Side-chain replacements in a nanobody against ribosomal protein uL29

The target is bacterial large ribosomal subunit protein uL29: MKLTAKELREFTDKELEQKLYELKEELFNLNFRKVTSHLEDTSVIKKTKKNIARVLTVMRERELEEVNSEKE

The starting nanobody, numbered sequentially along its chain, is: QVQLQESGGGLVQAGGSLRLSCKASGITLSSVDTTWYRQAPGKERELVALISSSGSTMTVDSVKGRFTISRDNVQNTVYLEMNNLKPEDTAVYYCNAGDLITGEEYWGQGTQVTVSS

Folding the sequences together gives this model.
Amino acid sequence: MKLTAKELREFTDKELEQKLYELKEELFNLNFRKVTSHLEDTSVIKKTKKNIARVLTVMRERELEEVNSEKE
Amino acid sequence: QVQLQESGGGLVQAGGSLRLSCKASGITLSSVDTTWYRQAPGKERELVALISSSGSTMTVDSVKGRFTISRDNVQNTVYLEMNNLKPEDTAVYYCNAGDLITGEEYWGQGTQVTVSS
């Protein structure tokens, strides 16, 4: 599943945390299948890591916005 | 410095039970994935069981129903409870702590498990 930063920016903080949890669980399962030779297409691991990176980027953007607002 | 120390190995009769421990310092096991591997003489190291940071577990088919992985967050320790042990389970068992996103990983020194027939 492809996640865009635009879609993720519409998530609440709690929804972002839940999505990160789900993606980490997916990566965990994919790695298990890879290590036990039950995963034929390893490109899904890269896609999952990219989705995790997108979620982390949006979460980081919100942290920076929060810090800047408090300084104002 | 990260350290992982395995313990609980030993000599046991077939059908017996052991509980292995992997105690960590310098890293919080609830923040990473923890994996038990084993390596028998002359064989490649193989995955046995793993537990995610959130507590989800997976075990390989050859030990399913016999081995259980768990974590105690207060003691910062991951366990491998091994029941109905067989001679083919004889190996050095290693604990691995790692982050699949960053590629960071750490290994313990291993603990010997010997199952006699």

All structures and binding changes here are computed, and none is confirmed by measurement.

Would the Ile101Leu variant be expected to bind less well than the starting nanobody? No, about as well. This CDR3 position stays against target Ile52 and trades target Lys24 for Leu27, apparently an even exchange between similar hydrophobic side chains. The starting sequence remains the working design.

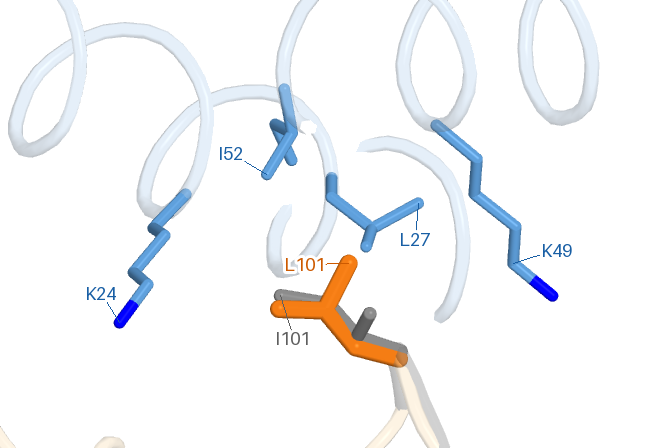
Ile101Leu, with the old side chain gray, the new one orange, and target Lys24, Leu27, Lys49 and Ile52 blue. Throughout, dashed lines are the polar contacts of just the one model drawn; the discussion ignores those that don't recur across predictions.

If Ser54Asp were adopted, would it be worth keeping? No, predicted binding declines sharply. In CDR2, Ser54 touches target Tyr21 and hydrogen-bonds to target Glu25, whereas the variant cannot be placed reliably. Aspartate probably brings repulsive negative charge too near that glutamate.

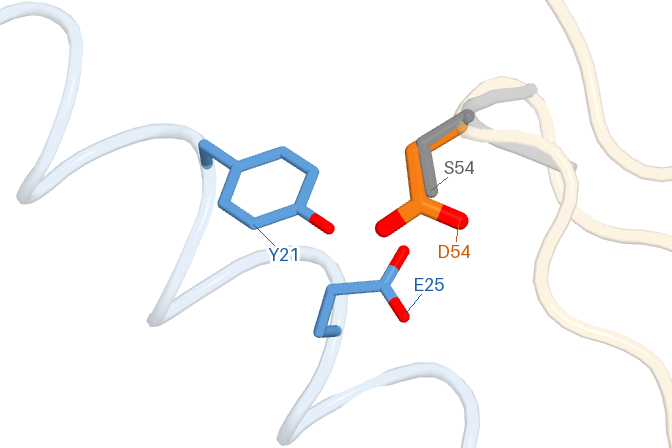
Ser54Asp laid onto the earlier design's pose, beside target Tyr21 and Glu25.

Consider Leu50Val. Does it raise, lower or preserve predicted binding? It raises it, and joins the working design. Both side chains meet target Phe28 and Phe32 from CDR2. Meanwhile, binder Ser52 loses its hydrogen bond to target Glu25 and binder Ser54 leaves target Tyr21, so the contacts do not explain the gain.

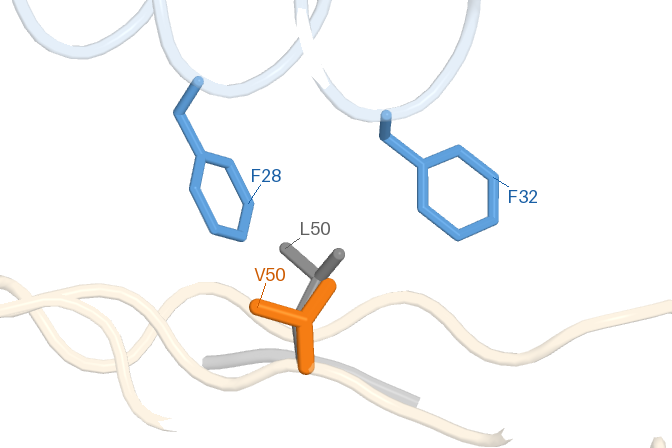
Leu50Val beside target Phe28 and Phe32.

Is it true that Met58Leu with Ile101Leu would leave binding unaffected? No, it is predicted to rise, and both are kept. Leu58 in CDR2 retains methionine's contacts with target Phe28, Asn29 and Phe32, while Leu101 again swaps target Lys24 for Leu27. Since Ile101Leu alone made little difference earlier, the less flexible Leu58 is the likelier contributor, though it is not tested alone.

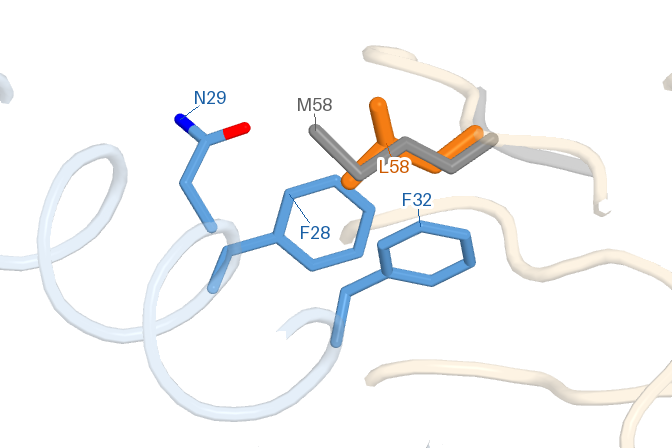
Met58Leu beside target Phe28, Asn29 and Phe32.

Do Asp33Val, Ser56Tyr and Leu58Val together favor binding or disfavor it? They strongly disfavor it in the prediction, which yields no dependable arrangement of the complex. Previously, Asp33 in CDR1 touched target Phe28, and Ser56 in CDR2 touched it too while hydrogen-bonding to target Glu25. Tyrosine may crowd that site, and Val58 may fall short of the target's aromatic rings, but their effects cannot be separated.

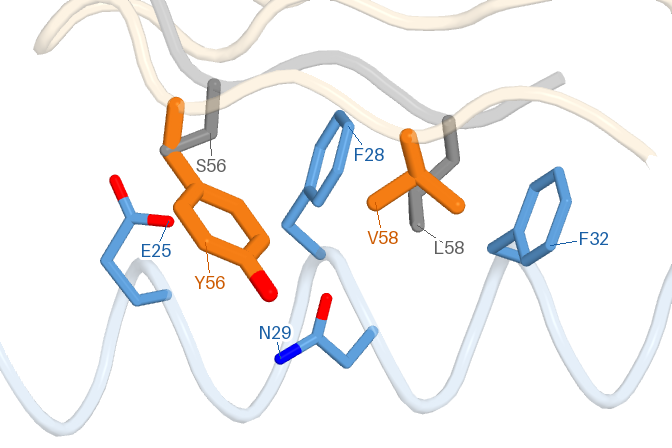
Leu58Val and Ser56Tyr with target Glu25, Phe28, Asn29 and Phe32.

Does the variant with Ser31Ile, Val50Leu and Leu58Ala weaken or strengthen the modelled association? It weakens it greatly, leaving the binder's placement uncertain. Ser31 in CDR1 had no consistent target contact, whereas binder positions 50 and 58 both covered target Phe28 and Phe32. Undoing the earlier gain at 50 while shortening 58 plausibly spoils that hydrophobic fit.

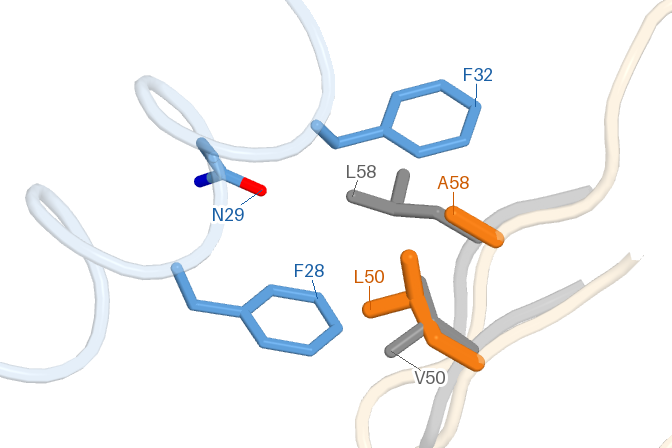
Val50Leu and Leu58Ala near target Phe28, Asn29 and Phe32.

Would the variant with Thr57Leu and Leu58Ile bind less well than the working design? Yes, far less well, by prediction. Binder position 57 loses its faint contact with target Phe28, and Ile58 keeps both phenylalanines but misses target Asn29. Binder Val50 and framework Val60 also lose target Phe32. Isoleucine's branch near the backbone may disturb the shared packing, although Leu57 could contribute.

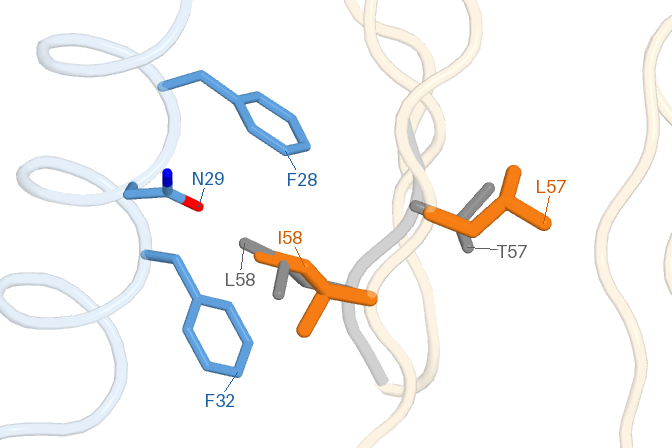
Leu58Ile and Thr57Leu near target Phe28, Asn29 and Phe32.

If Val50Leu, Leu58Met and Asp99Ser were adopted, would they be worth keeping? No, computed binding declines steeply. Binder positions 50 and 58 regain their starting side chains with unchanged partners, and position 99 in CDR3 makes no lasting contact either way. Binder Val60 loses target Phe32, but the contacts otherwise say little about so large a drop.

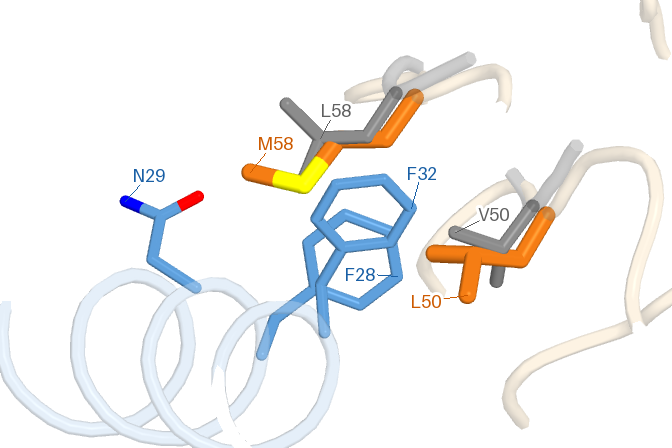
Leu58Met and Val50Leu beside target Phe28, Asn29 and Phe32.

Consider Val50Met, Ser52Asn and Leu101Tyr. Do they raise, lower or preserve predicted binding? They raise it, and all three enter the working design. Met50 stays against target Phe28 and Phe32. Asn52 in CDR2 keeps Phe28 and adds a hydrogen bond to target Glu25, which an amide is well suited to donate. Tyr101 gives up target Leu27 but spreads its ring across target Lys49, Ile52, Ala53 and Leu56. Binder Leu100 gains Phe28 as binder Asp33 loses it. The extra bond and broader coverage may both help, but no replacement is isolated.

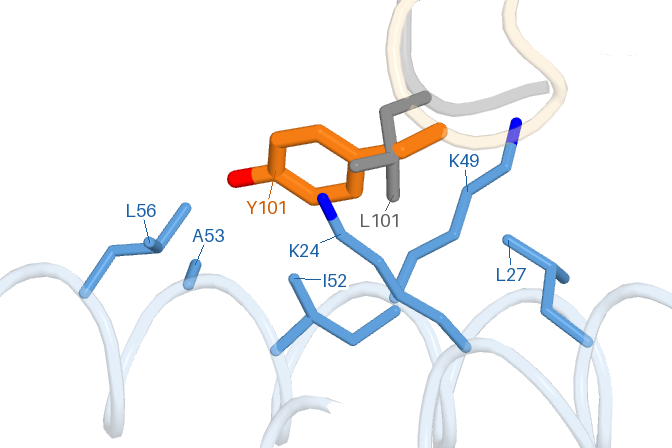
Leu101Tyr among target Lys24, Leu27, Lys49, Ile52, Ala53 and Leu56.

Is it true that Asn52Glu with Tyr101Lys would leave binding unaffected? No, it is expected to drop heavily, and no credible complex emerges. Binder Glu52 would put a like charge beside target Glu25, where asparagine donated a hydrogen bond. Binder Lys101 would replace a broad ring with a positive charge near target Lys49. Either could be responsible.

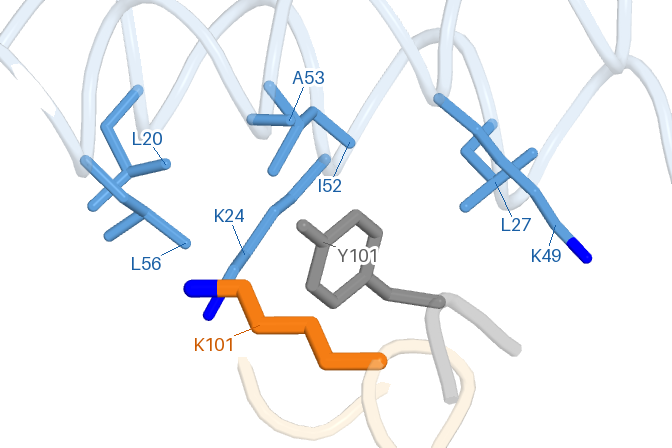
Tyr101Lys laid onto the earlier design's pose, near target Lys49, Ile52, Ala53 and Leu56.

Does Asn52Arg favor binding or disfavor it? It is predicted to disfavor it strongly. Arginine still touches target Phe28 and replaces the hydrogen bond to target Glu25 with a salt bridge. Complementary charge is evidently insufficient, perhaps because so long a side chain fits poorly here.

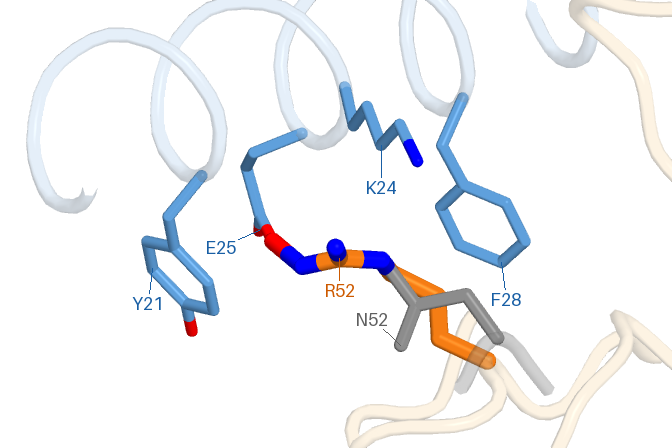
Asn52Arg beside target Tyr21, Lys24, Glu25 and Phe28.

Does the variant with Asn52Ser and Tyr101Ile weaken or strengthen the computed association? It weakens it. Serine preserves both the bond to target Glu25 and the contact with target Phe28, but Ile101 reaches only target Lys24 and Ile52. Binder Leu100 also loses Phe28, while binder Asp33 regains it. The smaller footprint at 101 is a plausible cause, though the two replacements come together.

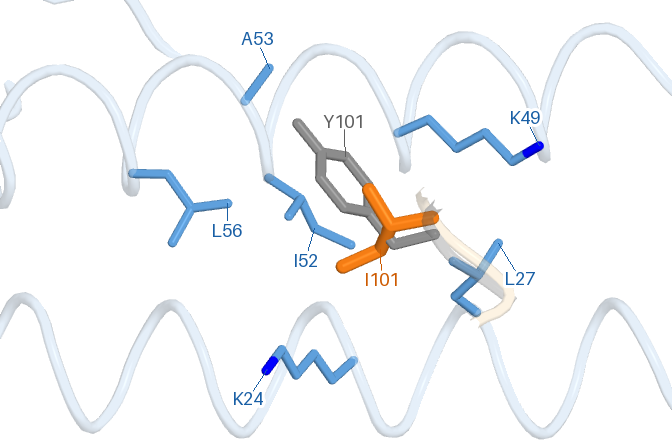
Tyr101Ile among target Lys24, Leu27, Lys49, Ile52, Ala53 and Leu56.

Would the Asn52Gln variant be expected to bind less well than the working design? Yes, much less well. One methylene longer, glutamine still touches target Glu25 and Phe28 but hydrogen-bonds to the backbone of target Lys24 instead. Binder Ser54 and Ser56 both lose their bonds to Glu25, although binder Asp33 regains Phe28. The extra length appears to disrupt the whole polar cluster.

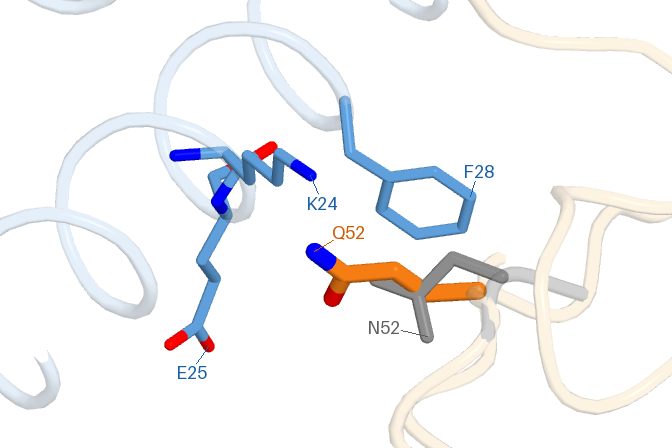
Asn52Gln beside target Lys24, Glu25 and Phe28.

If Leu58Ala and Leu100Tyr were adopted, would they be worth keeping? No, modelled binding falls a long way. Ala58 keeps target Phe28 and Phe32 but loses Asn29. In CDR3, Tyr100 retains target Asn31 and the backbone hydrogen bond to target Lys49, yet loses target Leu27 and Phe28. Both positions seem to fit less snugly, one shortened and the other enlarged.

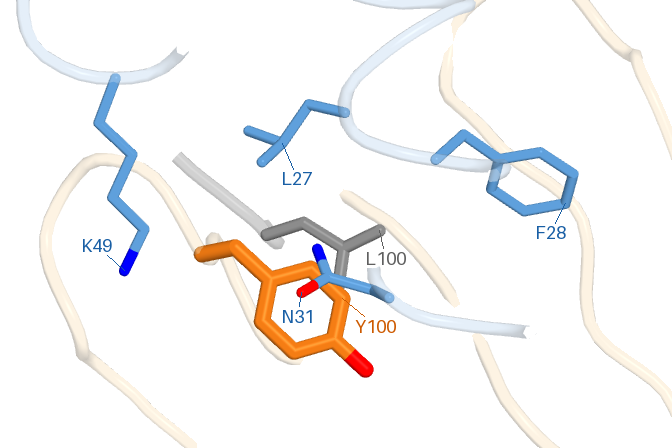
Leu100Tyr beside target Leu27, Phe28, Asn31 and Lys49.

Consider Thr57Ile, Leu100Gly and Tyr101Pro. Do they raise, lower or preserve predicted binding? They lower it. Binder position 57 still just grazes target Phe28, which binder Asp33 touches again. Gly100 only brushes target Leu27 and Lys49, without the backbone hydrogen bond, and Pro101 reaches just target Leu27 and Ile52. Stripping hydrophobic surface from CDR3 probably accounts for the decline.

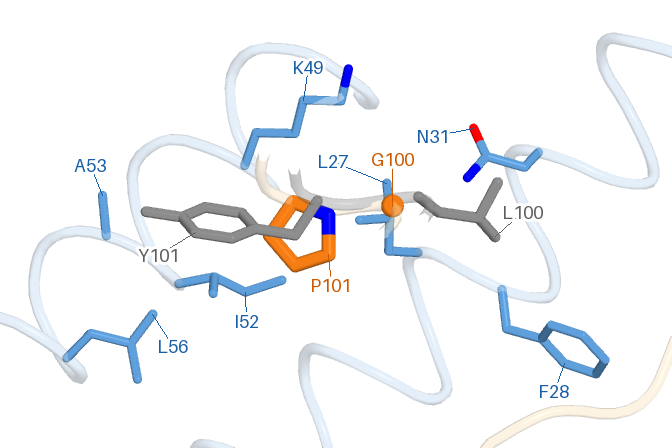
Tyr101Pro and Leu100Gly near target Leu27, Phe28, Lys49 and Ile52.

Is it true that Met50Ile, Ser54Gly and Ser56Asn would leave binding unaffected? No, a large drop is predicted. Ile50 keeps target Phe28 and Phe32, and Asn56 keeps the hydrogen bond to target Glu25, but Gly54 has no hydroxyl and loses its own. That loss may matter, as may altered shape at the other two positions.

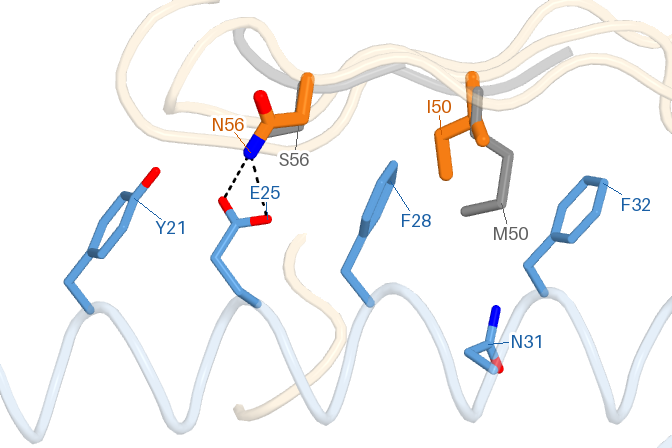
Met50Ile and Ser56Asn near target Glu25, Phe28 and Phe32.

Do Ser56Pro, Thr57Lys and Tyr101Phe favor binding or disfavor it? They disfavor it in the prediction. Phe101 keeps all of tyrosine's partners, while Lys57 loses a marginal contact with target Phe28 and binder Asp33 gains one there. Pro56 rests against target Glu25 but cannot donate a hydrogen bond, and binder Asn52 and Ser54 lose theirs too. This unravelled network is the likeliest cause.

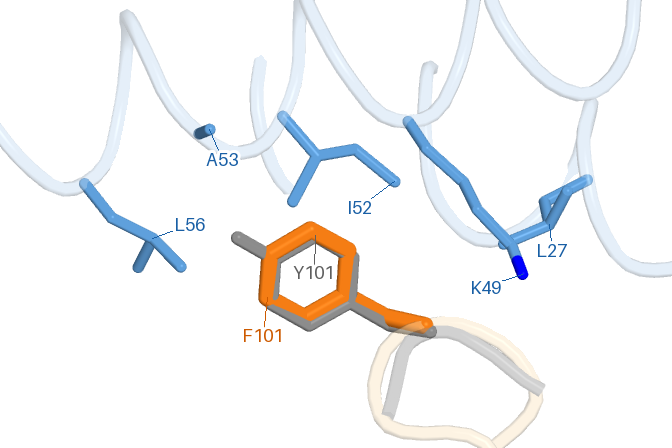
Tyr101Phe among target Leu27, Lys49, Ile52, Ala53 and Leu56.

The best design overall carries Leu50Met, Ser52Asn, Met58Leu and Ile101Tyr. It is predicted to bind far better than the start, with moderate confidence in its interface: QVQLQESGGGLVQAGGSLRLSCKASGITLSSVDTTWYRQAPGKERELVAMINSSGSTLTVDSVKGRFTISRDNVQNTVYLEMNNLKPEDTAVYYCNAGDLYTGEEYWGQGTQVTVSS

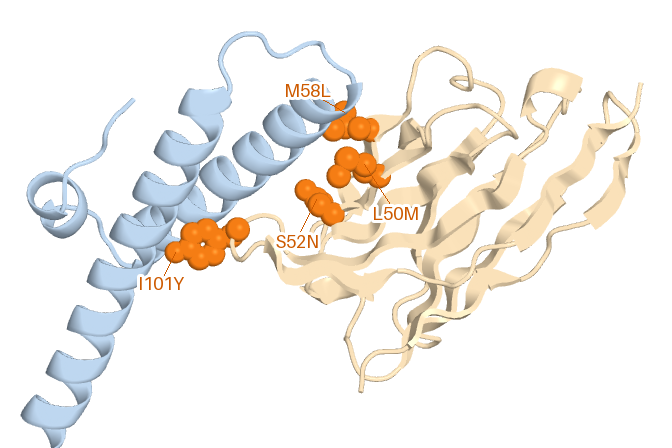
The final complex, with the target pale blue, the binder pale orange and side chains differing from the start as orange spheres.

What does this target want from a binder? The predictions favor hydrophobic cover over its helical Phe28 and Phe32, supplied by binder Met50 and Leu58, with framework Leu47 and Val60 also meeting Phe32. Every variant replacing Leu58 fares much worse, although each carries other replacements.

Around target Glu25, they favor small, neutral hydrogen-bond donors: binder Asn52, Ser54 and Ser56. In CDR3, they favor Leu100 against target Leu27, Phe28 and Asn31, with its backbone bonded to target Lys49, and an aromatic ring at 101 spanning target Lys49, Ile52, Ala53 and Leu56.

The clearest things to avoid are negative charge at binder position 54 and long side chains at 52, even one that forms a salt bridge. Less certainly, the predictions also argue against shrinking binder positions 58, 100 or 101, or removing the donors at 54 and 56.